Designing a nanobody against a manganese transport regulator

How does a binder grip a surface where acidic, basic and oily side chains lie side by side? This site on the manganese transport regulator from Bacillota spans helices and loops, and a nanobody must cover its hydrophobic parts without leaving buried charges unpaired.

Target sequence: MNISKEDYLKVIYELGGENDLVSNKDIAIRLDISAPSVSEMIKKLLQDGFVEHTLYQGIRLTEYGTKEAKKIRNRHLLWEFFLVEKLGYNLDEIHEEAEKLEHVTSDILEERLDRYLNYPKECPHGSKIIREE

Starting nanobody: QVQLVESGGGLVQAGGSLRLSCTASGRTVSELIMAWFRQAPGKERDRVSAIGARIGETWYHDSVKGRFTISRDNAKNTVYLQMNSLKPEDTAVYYCAAISIYGYGAADGYDYWGQGTQVTVSS

Predicted structure:
């Protein structure tokens, strides 16, 4: 499985990285990859301004990184809602599909999908869809 | 559908040891990210330790580092928590939890939970 910068941002957010420090070990566990691989990507995310680092304590999302992480996460959740509610997918089938779709969703597509679905408050698994004001 | 069954809890004196087991069915543990949580009376449920699916990276809460060890036996489809040097503050119901590596993206937490096993450490 290719692990993109977007997948890292989403995982860091899910691990509480907006408000708390997240360890490389937690990221490695969640993504099921080696700790060295995580360290390599974290360097790239630092360079791009998505995260900030506290030596020996972990990383946190910047405001920019948080915005991007929420965007990817919301796209994922909107697609899960669509797949279940409109296409009749089973709950155990939707994660892989939504994972692919989230990375190719434009801002325009996301907005129109959200509108089409009447701005759902949560995905079928109960995860809250959080929208910025 | 994944089911998780914990065992190995009990009463033990401070300084003693217990090993908890969590046996999975419905899916191999090599496809699951697994964790142990605990909940003491009147407290929120806290994650104690976690282990990755195939690569097997481990994580430990600071309060248990050096005392607890998480491990996996793929042949028995079981994850263990070896608890050494137990303290009264380790008294809690311990839960095994899991999430599929294929289903982690949108979930806010672990998808599958056991019923819990009581660990009581006498003061």
């Amino acid at each position: 499985m290719n692990i993109s910068k977007e997948d890292y941002l989403k995982v860091i957010y899910e691990l509480g990285g907006e408000n708390d420090l997240v360890s490389n070990k937690d990221i490695a566990i969640r993504l099921d990859i080696s700790a060295p691989s995580v360290s390599e990507m974290i360097k790239k995310l630092l360079q791009d301004g998505f995260v900030e680092h506290t030596l020996y304590q972990g990383i946190r999302l910047t405001e920019y990184g948080t915005k991007e992480a929420k965007k990817i996460r919301n796209r994922h959740l909107l697609w899960e809602f669509f797949l279940v509610e409109k296409l009749g997918y089973n709950l155990d089938e939707i994660h892989e599909e939504a994972e692919k779709l989230e990375h190719v969703t434009s801002d325009i597509l996301e907005e129109r999908l959200d509108r089409y679905l009447n701005y759902p408050k949560e995905c079928p698994h109960g995860s809250k869809i959080i929208r910025e004001e | 559908q994944v089911q998780l069954v914990e065992s190995g809890g009990g009463l033990v004196q401070a300084g003693g040891s217990l090993r908890l087991s969590c046996t999975a069915s419905g899916r191999t543990v090599s496809e699951l990210i697994m964790a142990w949580f605990r909940q003491a009376p009147g407290k929120e449920r806290d994650r104690v330790s976690a282990i990755g699916a195939r690569i097997g990276e481990t994580w430990y809460h600071d309060s248990v580092k050096g005392r607890f060890t998480i491990s996996r036996d793929n042949a028995k489809n079981t994850v263990y928590l070896q608890m050494n040097s137990l303290k009264p503050e380790d008294t809690a119901v311990y839960y095994c939890a899991a999430i599929s590596i294929y289903g982690y993206g949108a979930a806010d937490g672990y998808d599958y939970w056991g019923q819990g096993t009581q660990v009581t450490v006498s003061s």

All structures and binding effects described here come from prediction, not measurement. Numbering runs sequentially along each chain rather than by an antibody scheme, and residues are the nanobody's unless marked as the target's. Each variant is compared with the baseline, the best design so far, and its mutations are dropped unless it becomes the new baseline.

1. E57 in CDR2 hydrogen-bonds to the backbone of target A35, while Y102 in CDR3 grazes target H95 and E96. If E57K/Y102F were made, would binding suffer? Yes, it is predicted to, and no reliable pose emerges. Lysine cannot accept a hydrogen bond as glutamate can, but either mutation could be responsible.

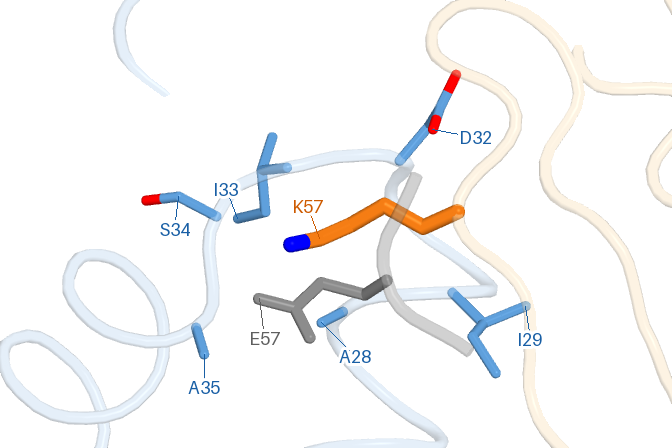
E57K beside target I29 and A35, with the old side chain gray, the new one orange and target residues blue. In every panel, a dashed line is a polar contact in that particular model; some don't hold up in repeat predictions, and the text doesn't count them.

2. I55 in CDR2 rests against target D32 and I33 and makes a backbone hydrogen bond to the former. Is binding worse or better with I55F/E57D, which also shortens the acid reaching target A35? Neither; it is predicted to stay about the same. F55 keeps the packing, both hydrogen bonds go, and R54 gains a salt bridge to target D32, perhaps compensating.

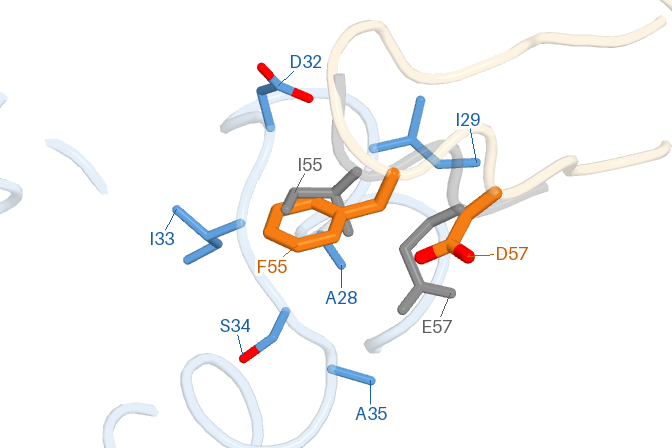
I55F/E57D near target D32, I33 and A35.

3. E57A/Y102P removes the acid bonded to target A35 and the ring near target H95. Would this be a stronger or a weaker candidate? Weaker, the prediction suggests, with no dependable pose. Proline may constrain CDR3 awkwardly, though alanine's effect cannot be separated from it.

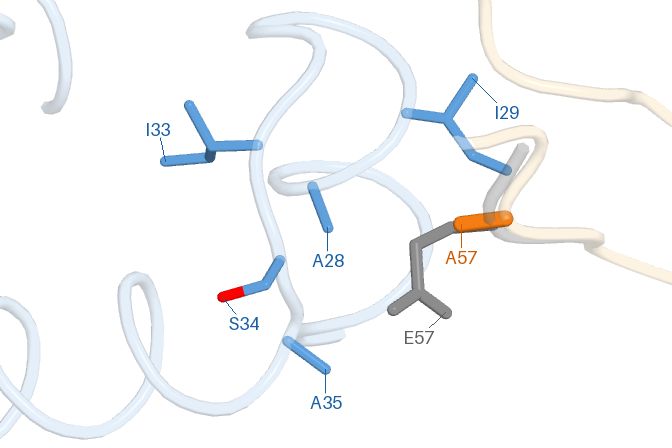
E57A near target I29 and A35, with the variant laid onto the earlier pose.

4. In CDR2, A50 skims target I29, and W59 skims target D26 and I29. Would A50F/W59K hurt binding? Yes, predicted binding declines, and the placement becomes uncertain. The sparse original contacts do not explain why.

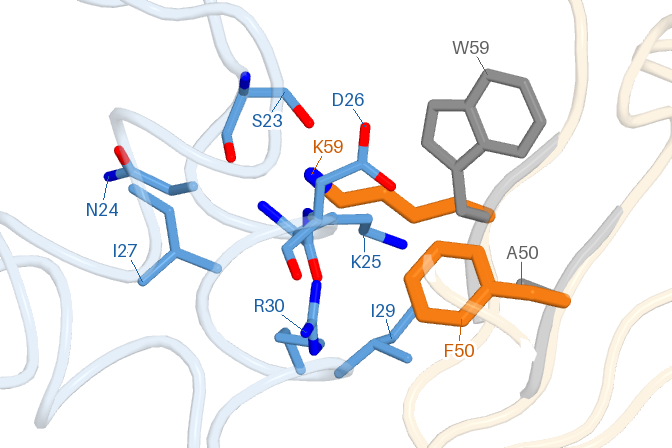
A50F/W59K near target K25, D26 and I29, with the variant laid onto the earlier pose.

5. G52 in CDR2 lies lightly against target I29 and D32, as Y102 does against target H95. Is binding worse or better with G52Y/Y102L? Worse, as computed, and no trustworthy complex forms. A large ring may not fit where glycine sat, although leucine could also contribute.

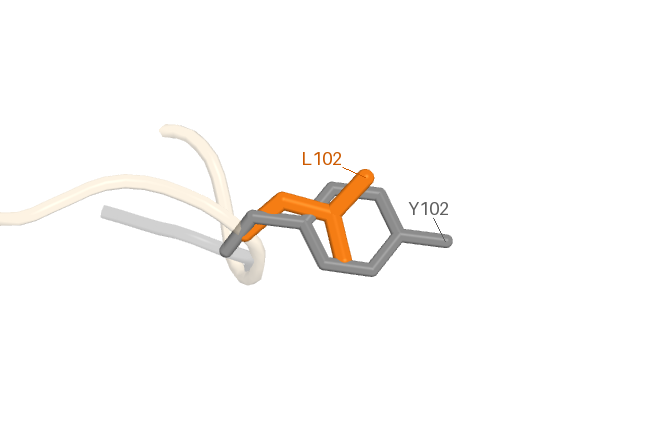
Y102L, with the variant laid onto the earlier pose and no target residue close enough to draw.

6. G52 and its neighbor A53 both brush target D32. Would G52T/A53D make a stronger or a weaker candidate? Weaker, it seems, with no settled pose predicted. Threonine may crowd the loop, or the new aspartate may repel the target's.

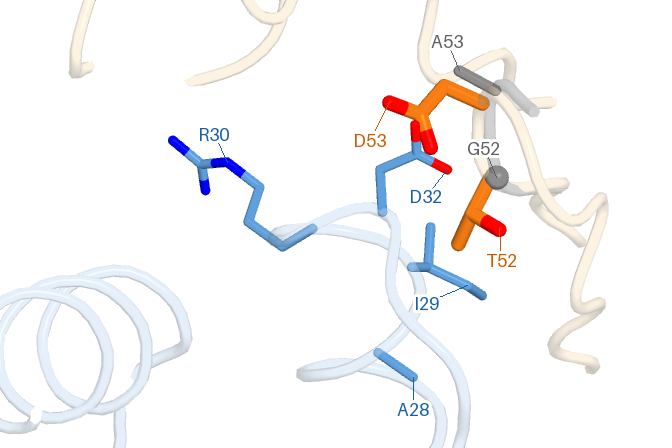
G52T/A53D near target I29 and D32, with the variant laid onto the earlier pose.

7. I33 in CDR1 leans on target I29 and R30, while Y102 has only its glancing contact with target H95 and E96. If I33V/Y102R were made, would binding suffer? No, it is predicted to improve, and this becomes the baseline. V33 keeps the same partners. R102 lies against target L31 and E99 and forms a backbone-to-backbone hydrogen bond with target R30, while I99 and I101 also gain contacts. A long, positive side chain plausibly suits an oily patch beside an acid, though valine may help too.

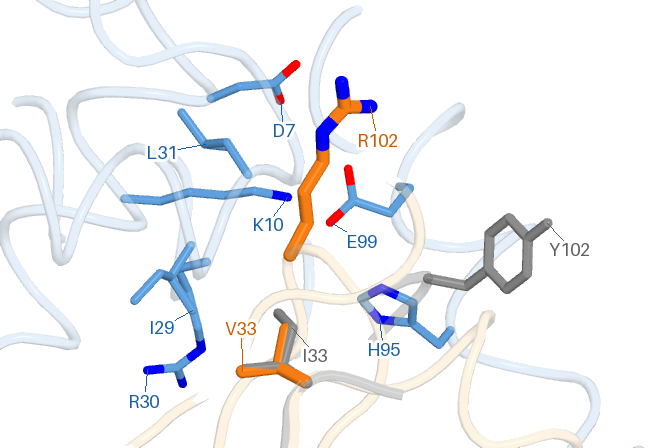
I33V/Y102R near target I29, R30, L31 and E99, with the old binder laid onto the new pose.

8. E57 now just skirts the target between K25 and A35, and the backbone of G105 in CDR3 hydrogen-bonds to target E14. Is binding worse or better with E57L/G105Y? Far worse, by prediction, with no credible pose. Tyrosine may obstruct the close approach that glycine allows, but the lost acid could also matter.

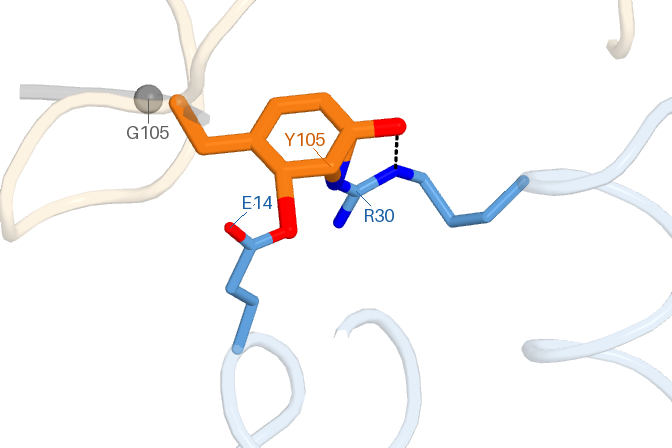
G105Y near target E14 and R30.

9. R54 in CDR2 holds target D32 by a salt bridge and a backbone hydrogen bond, and the backbone of G109 in CDR3 bonds to target R30. Would R54K/G109T be stronger or weaker? Weaker, the model suggests. K54 keeps only the backbone bond, and T109 makes no lasting contact. E57 gains target S34, but I101 and R102 lose target L31, and R102 its bond to target R30, suggesting that CDR3 has shifted.

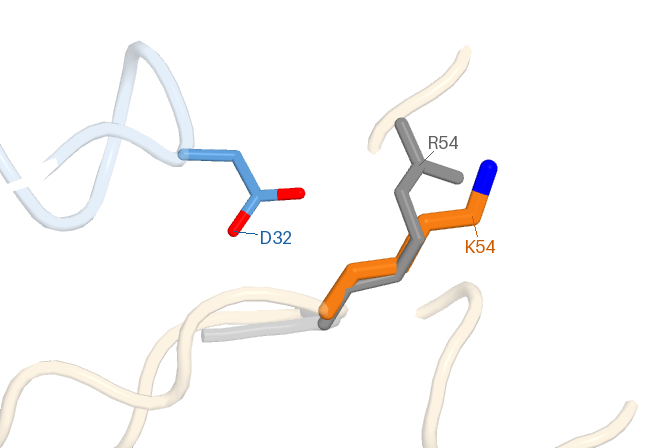
R54K beside target D32.

10. V33 covers target I29 and R30, and I55 covers target D32 and I33. Would V33T/I55D harm binding? Yes, severely in the prediction, which finds no reliable pose. Both mutations make hydrophobic contacts polar, and D55 probably faces a like charge.

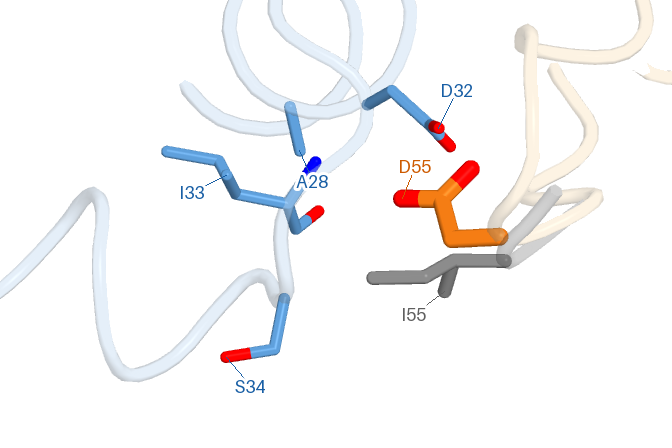
I55D near target D32 and I33, with the variant laid onto the earlier pose.

11. In CDR3, Y104 nestles among target K10, E14, R73 and H76, while A106 grazes target H125 and S127. Is binding worse or better with Y104F/A106V? Better, as modelled, so the baseline takes both mutations. F104 additionally reaches target L77, and V106 settles against target H125. Shedding a hydroxyl and enlarging alanine may each improve hydrophobic packing.

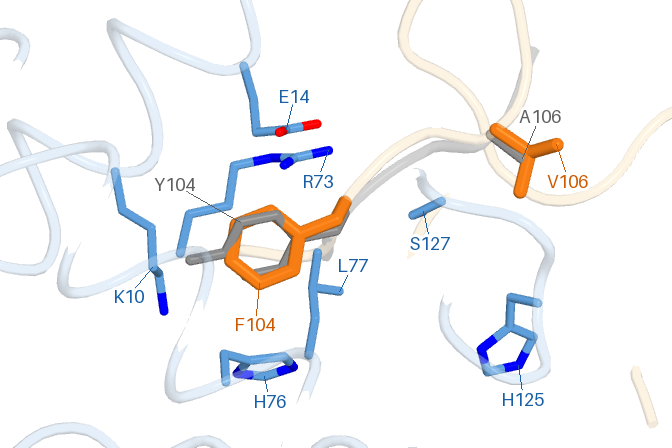
Y104F/A106V among target K10, E14, H76, L77 and H125.

12. I101 in CDR3 contacts target L31 and D32 and makes a backbone hydrogen bond to target H95, while V106 meets target H125. Would I101P/V106I be stronger or weaker? Neither; it seems equivalent in prediction. P101 keeps the bond but loses target L31, while I106 adds target G126 and E57 gains target I29. These changes may cancel.

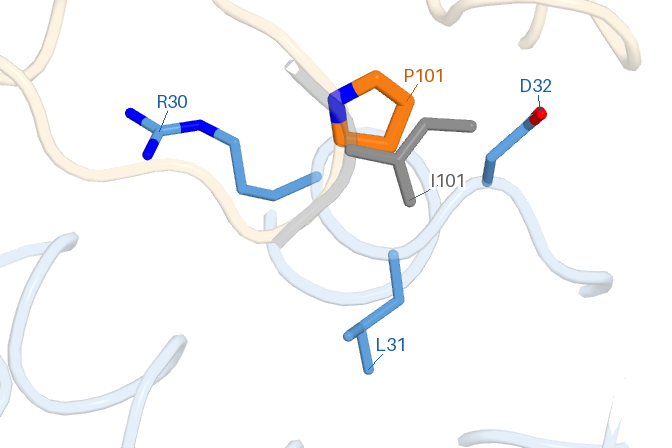
I101P near target R30, L31 and D32.

13. F104 sits in the pocket of target K10, E14, R73, H76 and L77, and D111 in CDR3 brushes target H125. If F104I/D111S were made, would binding suffer? No, a large improvement is predicted, making this the baseline. I104 keeps those partners and adds a backbone hydrogen bond to target S127, while S111 has no steady contact. Backbone bonds also appear from Q1 to target D92 and from R102 to target K10. A compact side chain may seat the loop better, though removing the acid could contribute.

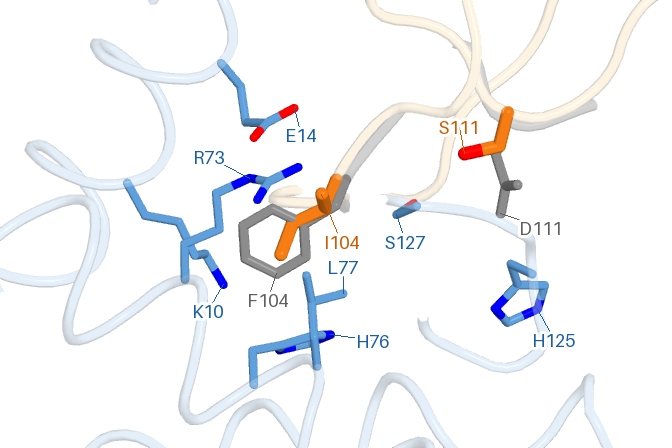
F104I/D111S with target K10, H76, L77, H125 and S127.

14. I51 in CDR2 only skims target I29, and Y112 in CDR3 only skims target H125. Is binding worse or better with I51L/Y112S? Neither; predicted binding is essentially unchanged. L51 keeps its faint contact and S112 loses its own, suggesting that both positions are peripheral.

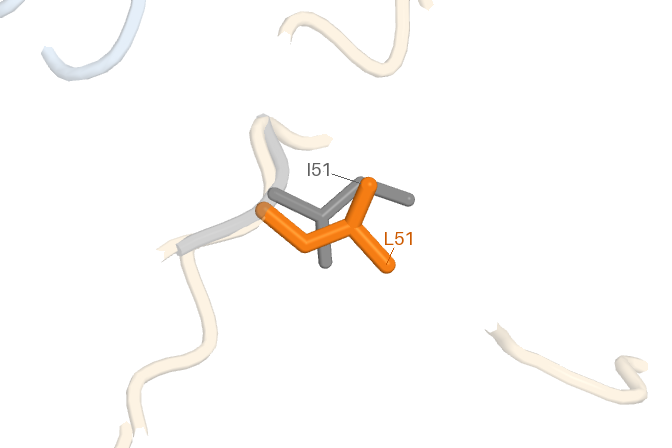
I51L, with no target residue close enough to draw.

15. A53 lies beside target D32, with which R54 forms its salt bridge and backbone bond. Would A53D/R54N be stronger or weaker? Much weaker, the prediction indicates, and the pose becomes unreliable. Removing a positive charge while adding a negative one probably turns attraction into repulsion.

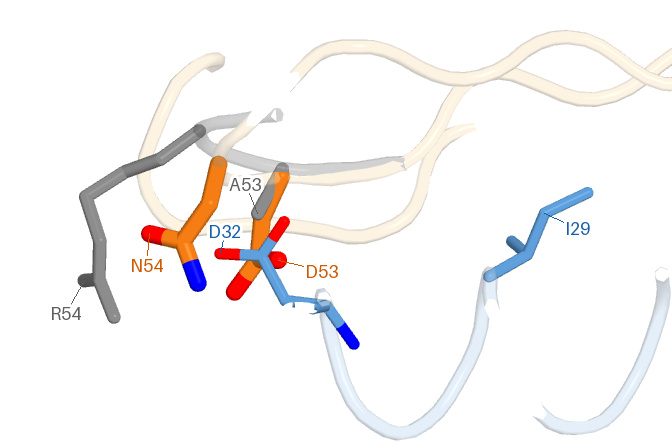
A53D/R54N near target I29 and D32, with the variant laid onto the earlier pose.

16. G52 brushes target I29, while I104 occupies the pocket beside target L77. Would G52E/I104V hurt binding? Yes, a large loss is predicted, with no convincing pose. Valine may underfill the pocket, but every variant replacing G52 has lost its pose, so glutamate is also suspect.

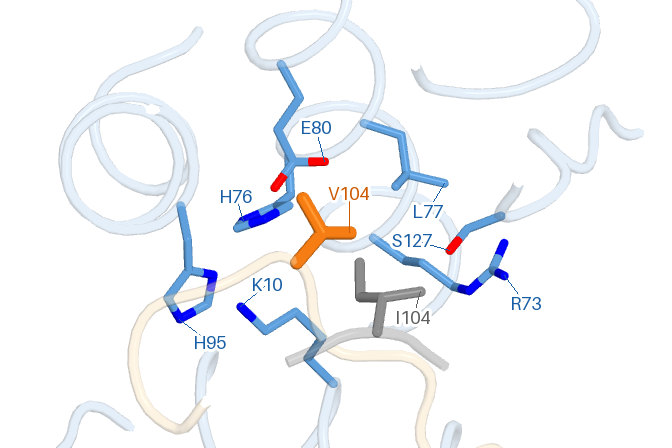
I104V near target K10, H76 and L77, with the variant laid onto the earlier pose.

17. I51L/I104Y changes the light contact with target I29 and the pocket residue bonded to target S127. Is binding worse or better? Worse, as computed. Both positions keep their partners, but R102 now presses close to the like-charged target K10. Because I51L was tolerated earlier, tyrosine is the likelier cause, perhaps through its bulk or hydroxyl.

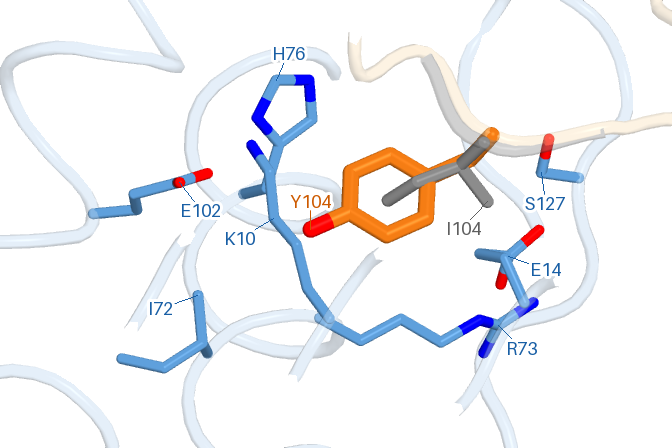
I104Y among target K10, E14, R73, H76 and S127.

The best design is variant 13, carrying I33V/Y102R/Y104I/A106V/D111S. It has a confidently modelled interface and is predicted to bind far better than the starting nanobody.

Final sequence: QVQLVESGGGLVQAGGSLRLSCTASGRTVSELVMAWFRQAPGKERDRVSAIGARIGETWYHDSVKGRFTISRDNAKNTVYLQMNSLKPEDTAVYYCAAISIRGIGVADGYSYWGQGTQVTVSS

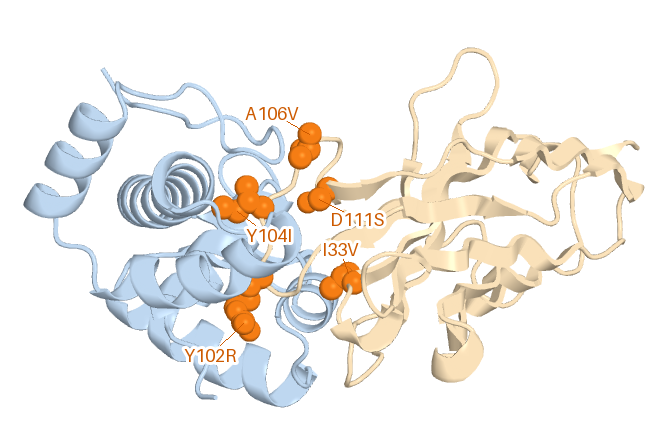
The final complex, with the target pale blue, the binder pale orange and side chains that differ from the start as orange spheres.

What does this target want? In CDR3, the predictions favor arginine at 102, forming a salt bridge with target E99, a medium-sized aliphatic residue at 104, best isoleucine, and valine or isoleucine at 106. Glycines at 105 and 109 supply backbone hydrogen bonds. Elsewhere, they favor hydrophobic residues at 33 and 55 over target I29 and I33, respectively, and complementary charges: R47 with target D26, R54 with target D32 and E57 with target K25.

They disfavor acids at 53 or 55, replacements for the glycines at 52, 105 and 109, and tyrosine at 104. Since mutations came in pairs, each preference remains an inference.